A leucine on a helix of the target, the Shewanella flagellar chaperone FliT, marks this binding site: a cluster of aromatic rings from a 114-residue nanobody gathers around it. Nearby lies an acidic target loop. All structures and binding effects described here are computed predictions, not experimental findings.

Target: MDTNLETTNAKIEDLLNQIEQTAAENDDSDKLVLLLLDSIRERQISIDSMINDAVDDTFAPSLSKQLKLTESFSRRASQIMSHRQNLLNLKRTHQRQVKVYQNIDANR

Starting nanobody: QVQLVESGGGLVQAEGSLRLSCLVSGDIEYIFRMGWYRQAPGKQREFVARITYFGTTKYADSVRGRFTISKDNSKKTLYLQMGSLQPEDTAVYYCRLRSENTYWGQGTQVTVSS

Co-folded model of the target and the binder:
């Protein structure tokens, strides 16, 4: 059992929880998302090494659980990124609406 | 009921190419690793190539640079693109799937003529 893997799992869970509780426009949120993505990448490398380096077909008893966690972490991260993209799109729409209104006022 | 159905084998001239396919049918929760093995007449079955859940590949030295393993998760299919084929590549090629259980295909014959 790779004890660093369980530490990484706990870090990712904590980051996901913090990001889900933090407003997307907060600068701290951007830093948390970068840390999350980096931690997910580290986790993938660790699990892939366990799969790739197995001499025979003997794998860690928890491998299926880890791959299930991989899907869960990926889903939650994707939801976070989609939410942030939606907020960016709404911001762009609002800015276009404000521009149209300002142009009307300037012609008066 | 998990089954592995191989296809794409046949007779080809030296320096030719073939593409093997292995279709996975049945319910499998997670595929940890898939691979290709081969057995020539009078020899033991030997490793050819494999690919992990995350897509990392490994090749036997004898095929590195000539063969490419890949997968299509949506079609549940494993591929082996074989190029620059030589007579010593002649063998029955087997698909192997490793999940919590191990599964083998029936094999497909590849014959490379000089």
């Amino acid at each position: 059992m790779d004890t660093n893997l369980e530490t990484t799992n706990a870090k990712i869970e904590d980051l996901l929880n913090q990001i889900e509780q933090t407003a997307a426009e907060n600068d701290d949120s951007d830093k948390l998302v970068l840390l999350l993505l980096d931690s997910i990448r580290e986790r993938q490398i660790s699990i892939d090494s366990m799969i790739n380096d197995a001499v025979d077909d003997t794998f860690a008893p928890s491998l299926s659980k880890q791959l299930k966690l991989t899907e869960s972490f990926s889903r939650r991260a994707s939801q976070i990124m989609s939410h942030r993209q939606n907020l960016l799109n709404l911001k762009r729409t609002h800015q276009r609406q404000v521009k149209v209104y300002q142009n009307i006022d300037a012609n008066r | 009921q998990v089954q592995l159905v191989e296809s794409g084998g046949g007779l080809v001239q030296a320096e030719g190419s073939l593409r093997l396919s292995c279709l996975v049918s049945g319910d499998i929760e997670y595929i940890f690793r898939m691979g290709w093995y081969r057995q020539a007449p009078g020899k033991q079955r030997e490793f050819v190539a494999r690919i992990t859940y995350f897509g990392t590949t490994k090749y036997a030295d004898s095929v590195r640079g000539r063969f490419t393993i890949s997968k299509d998760n949506s079609k549940k299919t494993l591929y082996l693109q074989m190029g620059s084929l030589q007579p010593e590549d002649t063998a029955v090629y087997y698909c192997r799937l490793r999940s919590e259980n191990t599964y083998w295909g029936q094999g497909t014959q590849v014959t490379v003529s000089s």

Numbering runs sequentially along each chain, without an antibody scheme. Every mutation is in the binder and is made on the current lead, initially the starting nanobody.

Binder F32, in CDR1, rests against target F59, L63, S64 and that leucine, L67. How would binding shift if the binder took on F32->L?

Result: It would likely weaken sharply. The mutant has no reliable modelled pose. Leucine is still hydrophobic, so the ring's size and flat shape probably matter.

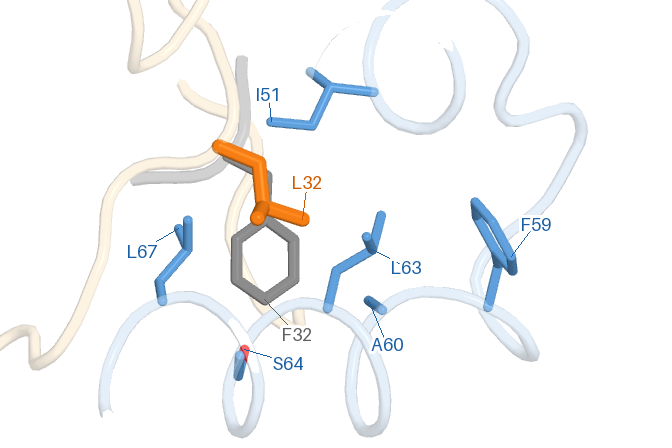
F32->L near target F59, L63 and L67, with the old side chain gray, the new one orange and target residues blue. These views use one predicted model apiece and draw its polar contacts as dashes; the discussion ignores those that don't recur across predictions.

Binder F54, in CDR2, nestles among target Q44, I47, D48, L67 and T70. What's the binding outcome of F54->H?

Result: A large predicted reduction, with no dependable placement. The smaller, more polar histidine may be a poor partner for this partly hydrophobic patch.

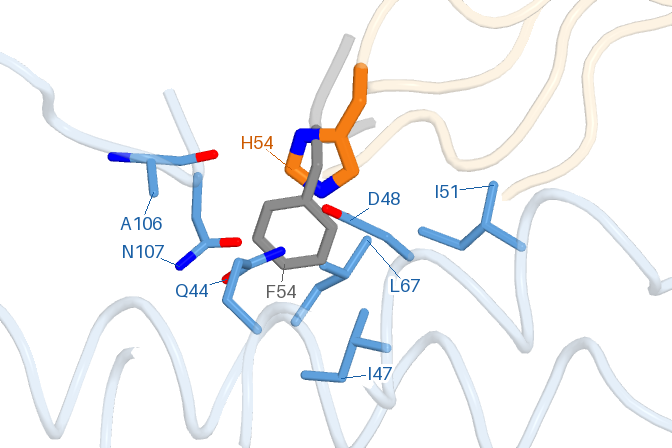
F54->H near target Q44, I47, D48 and L67.

Binder R50 touches and hydrogen-bonds to target N52, while R98, in CDR3, lies against target D57 and F59 and bonds to D57's backbone. Would R50->K + R98->Y bind less well than the current lead?

Result: No, it is predicted to bind better and becomes the current lead. K50 keeps only a bond to N52's backbone. Y98 meets target A54, D57 and L63 and bonds to D56's backbone. Binder F32 and R33 gain contacts, while E100 loses its bond to target S64. The new ring may extend the hydrophobic interface, though this pair alone cannot assign credit.

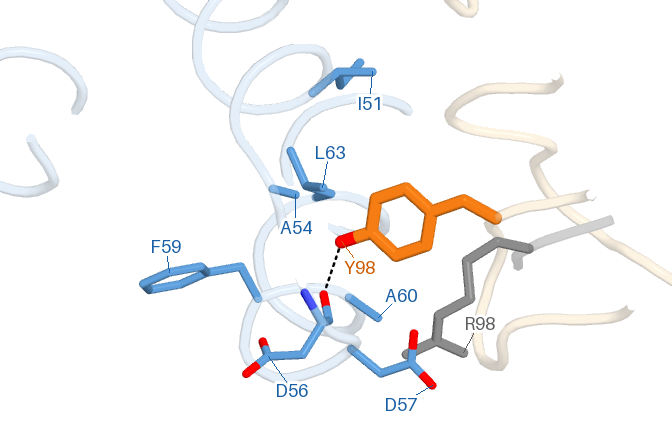
R98->Y near target A54, D56, D57 and L63.

Binder Y98 now spans the target's acidic loop and L63. Is binding lower or higher after Y98->R?

Result: Much lower, by prediction. Arginine forms a salt bridge with target D57 and keeps the backbone bond, but the ring's packing disappears, as do some neighboring contacts with target I51 and N52. Alongside K50, aromatic packing appears more valuable here than charge pairing.

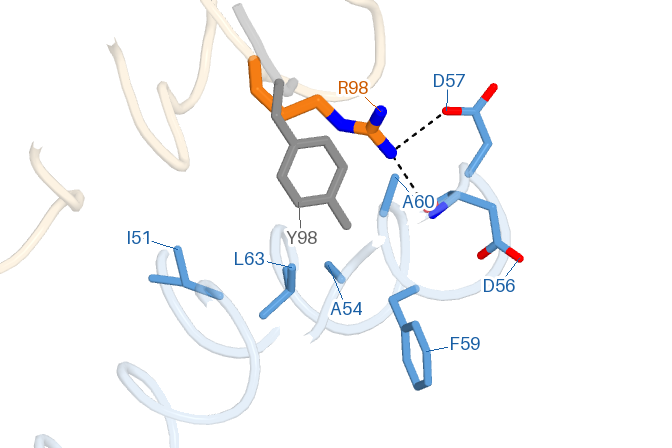
Y98->R near target A54, D56, D57 and L63.

Binder T102, in CDR3, hydrogen-bonds to target D57. How does T102->I look for binding?

Result: Promising: predicted binding improves, and this mutant becomes the current lead. Isoleucine trades the bond for packing against target D56 and D57. Covering the loop may be worth more than a hydrogen bond that water could also supply.

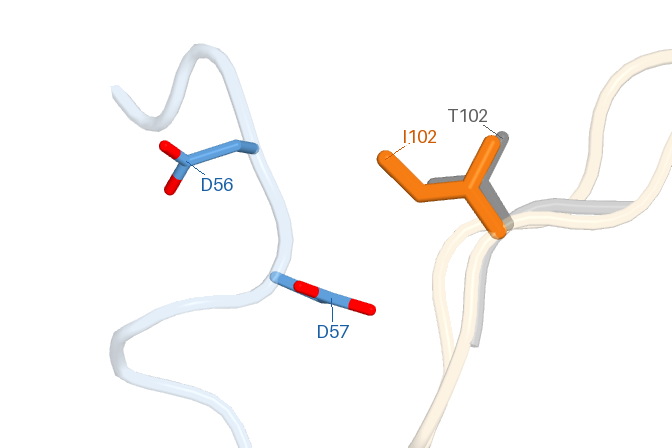
T102->I beside target D56 and D57.

Binder Y53, in CDR2, leans on target L67, and Y98 on target A54, D57 and L63. How would binding shift with Y53->R + Y98->K?

Result: It would probably weaken greatly, and no convincing complex emerges. Both mutations put flexible, charged chains where rings met leucines, so either could be responsible.

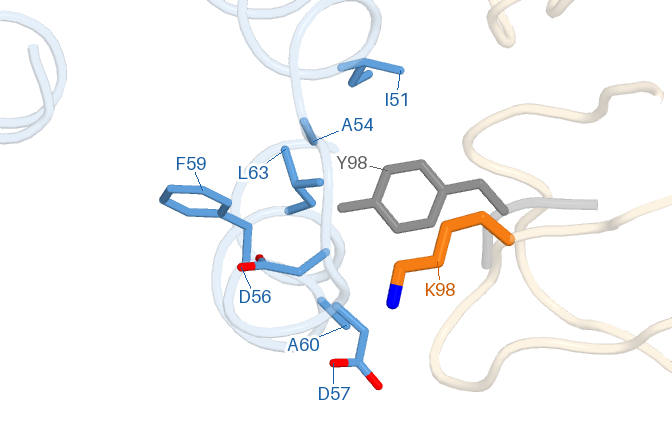
Y98->K near target A54, D57 and L63.

Binder R33, in CDR1, touches target I51 and hydrogen-bonds to the backbone of I51, N52 and A54. What's the binding outcome of R33->N?

Result: A steep computed reduction. Asparagine reaches only I51, and binder I102 loses target D57, although K50 gains packing against N52. Arginine's length and multiple donors probably suit the backbone carbonyls at this helix end.

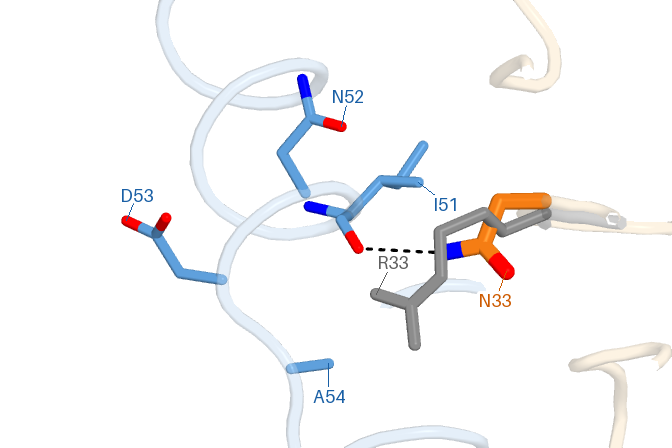
R33->N near target I51, N52 and A54.

In CDR3, binder N101 grazes target D57, while I102 covers D56 and D57. Would N101->S + I102->H bind less well than the current lead?

Result: Yes, it is expected to bind less well. Both new residues hydrogen-bond to D57, but H102 packs only against D56. Binder R33 and K50 lose their bonds to target N52, and F54 loses I51. The added bonds apparently fail to offset these losses.

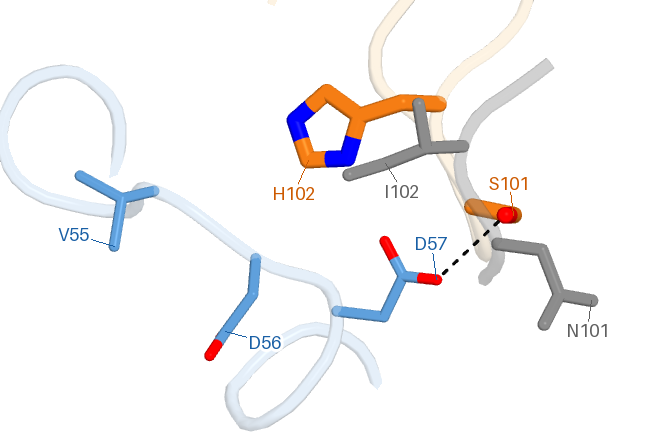
N101->S + I102->H near target V55, D56 and D57.

Binder Y53 contacts target L67, while K58, also in CDR2, only brushes target N52. Is binding lower or higher after Y53->T + K58->F?

Result: Far lower in the prediction, with no trustworthy pose. Threonine may be too short to reach L67, but the new phenylalanine could also contribute.

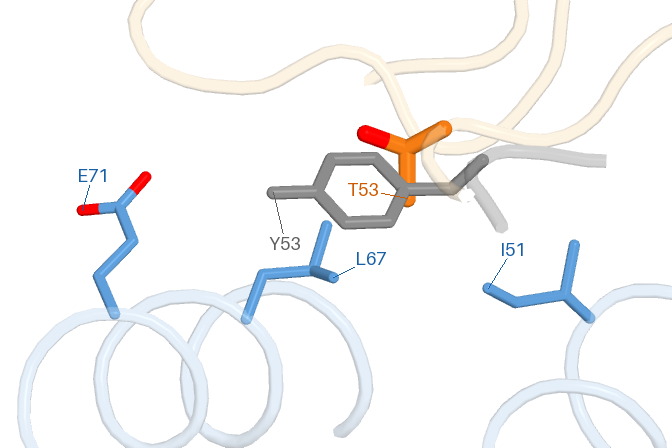
Y53->T near target I51, L67 and E71.

Binder I102 sits against target D56 and D57. How does I102->S look for binding?

Result: Poor; modelled binding deteriorates. Serine makes no lasting target contact, suggesting that this position benefits from nonpolar bulk.

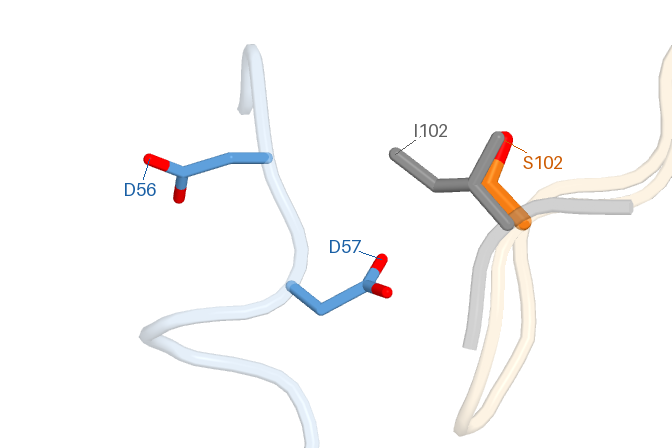
I102->S beside target D56 and D57.

Binder F32 is now surrounded by target I51, A60, L63, S64 and L67, while K58 hardly reaches N52. How would binding shift with F32->Y + K58->D?

Result: It would likely weaken severely, and the binder's placement is uncertain. The hydroxyl may fit badly in hydrophobic surroundings, or aspartate may be repelled by the acidic site; this mutant cannot separate the two.

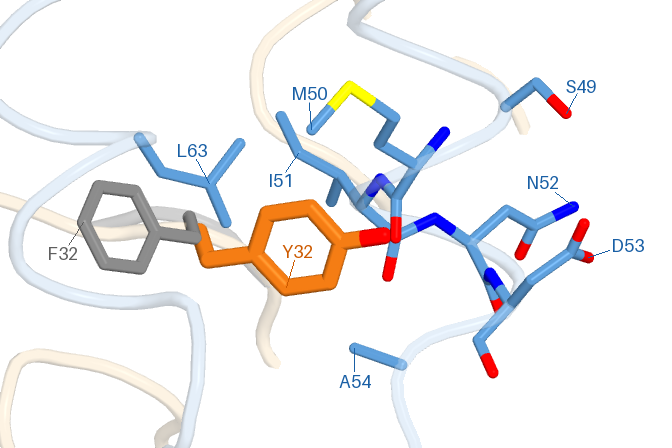
F32->Y, overlaid on the current lead's pose, near target I51, A54 and L63.

Binder Y98 packs against target A54, D57 and L63 and bonds to D56's backbone. What's the binding outcome of Y98->K alone?

Result: A large predicted reduction, without a credible pose. As with arginine, positive charge seems no substitute for the ring. This could suffice to explain Y53->R + Y98->K, leaving the effect of Y53->R unknown.

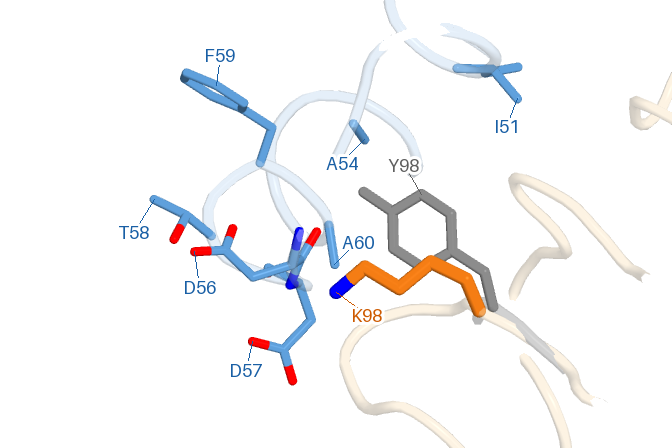
Y98->K, overlaid on the current lead's pose, near target A54, D56 and D57.

Binder E29, in CDR1, forms a salt bridge with target K68. Would E29->D bind less well than the current lead?

Result: No, it is predicted to bind about as well, and the current lead stays. The shorter aspartate holds no steady contact, so the bridge probably contributes little.

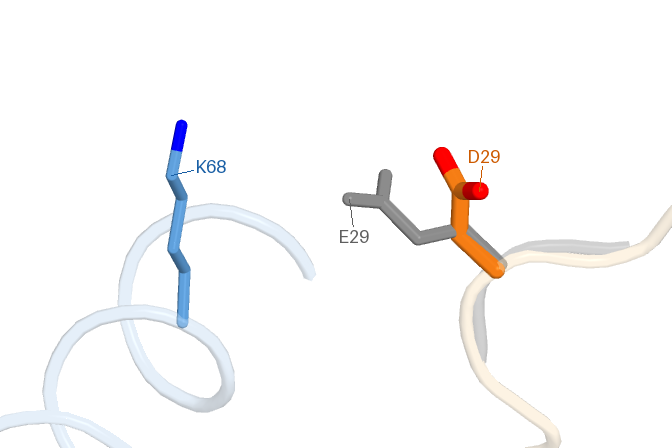
E29->D beside target K68.

Binder K58 skims target N52. Is binding lower or higher after K58->R?

Result: Neither; computed binding is essentially the same. Arginine settles against N52, apparently to little benefit, and is not carried forward.

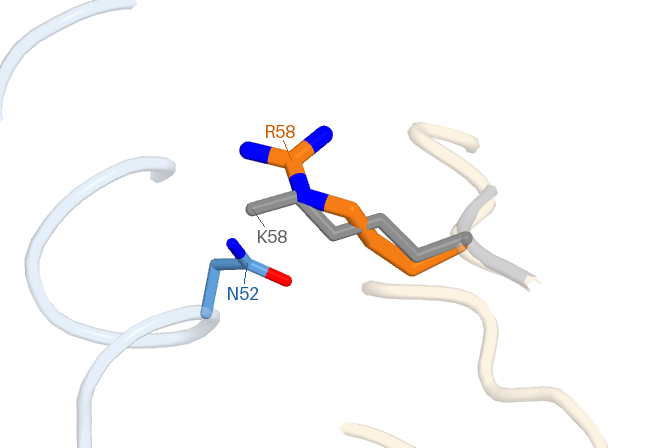
K58->R beside target N52.

Binder K58 and CDR3's S99 make only glancing contact with target N52 and A60, respectively. How does K58->R + S99->D look for binding?

Result: Very poor; predicted binding deteriorates sharply, leaving no reliable pose. Since K58->R alone is neutral, S99->D is the likely cause, perhaps through repulsion from target D56 and D57.

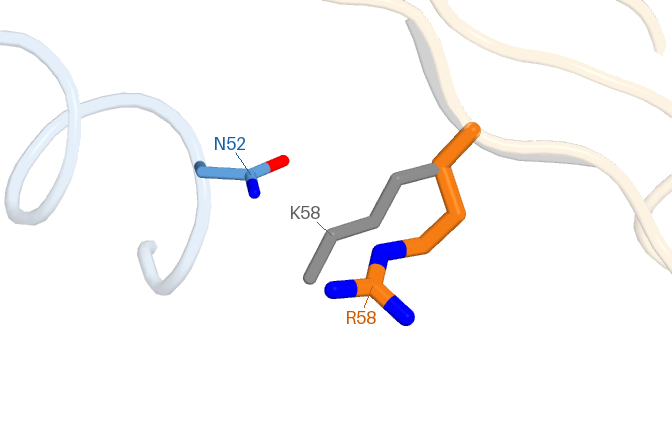
K58->R, overlaid on the current lead's pose, beside target N52.

Binder Y30, in CDR1, lies along target S64, L67, K68 and E71, hydrogen-bonding to E71 and K68's backbone. How would binding shift with Y30->W + K58->Q?

Result: It would probably not shift, and neither mutation is kept. Tryptophan covers the same residues but bonds to S64 instead, while Q58 scarcely meets N52. Aromatic coverage may matter more than the particular hydrogen bonds.

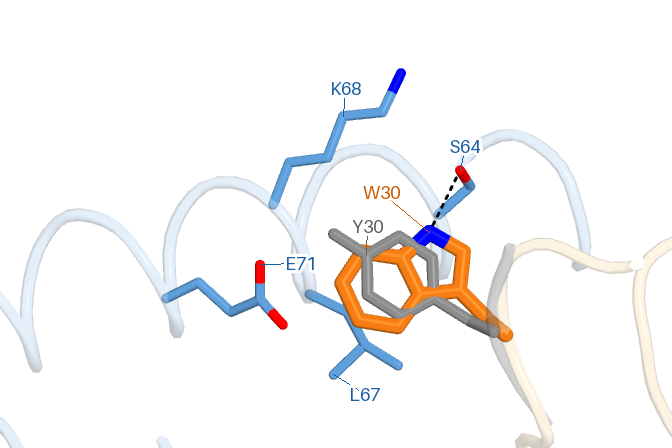
Y30->W near target S64, L67, K68 and E71.

The best design overall carries R50->K + R98->Y + T102->I. It is predicted to bind better than the starting nanobody, with a confidently modelled interface.

Final nanobody: QVQLVESGGGLVQAEGSLRLSCLVSGDIEYIFRMGWYRQAPGKQREFVAKITYFGTTKYADSVRGRFTISKDNSKKTLYLQMGSLQPEDTAVYYCRLYSENIYWGQGTQVTVSS

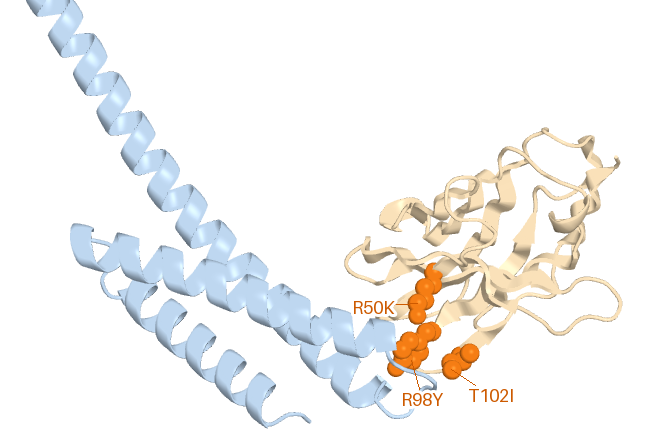
The final complex, with the target pale blue, the binder pale orange and side chains that differ from the start as orange spheres.

The predictions favor a binder that covers target I51, L63 and L67 with aromatic rings: phenylalanine at binder positions 32 and 54, and tyrosine at 98. Binder Y30 and Y53 complete the cluster, though neither is mutated alone, and position 30 appears to accept tryptophan. They also favor arginine at 33 to reach the target backbone and isoleucine at 102 against the acidic loop. Binder T52 and T56 hydrogen-bond to target D48 but remain untested, while positions 29 and 58 tolerate conservative mutations.

The same predictions argue against smaller or more polar replacements for the phenylalanines, a shorter side chain at 33, polar residues at 102 and, probably, negative charge at 99. Although the target loop is acidic, they also disfavor giving up the ring at 98 for a positive charge.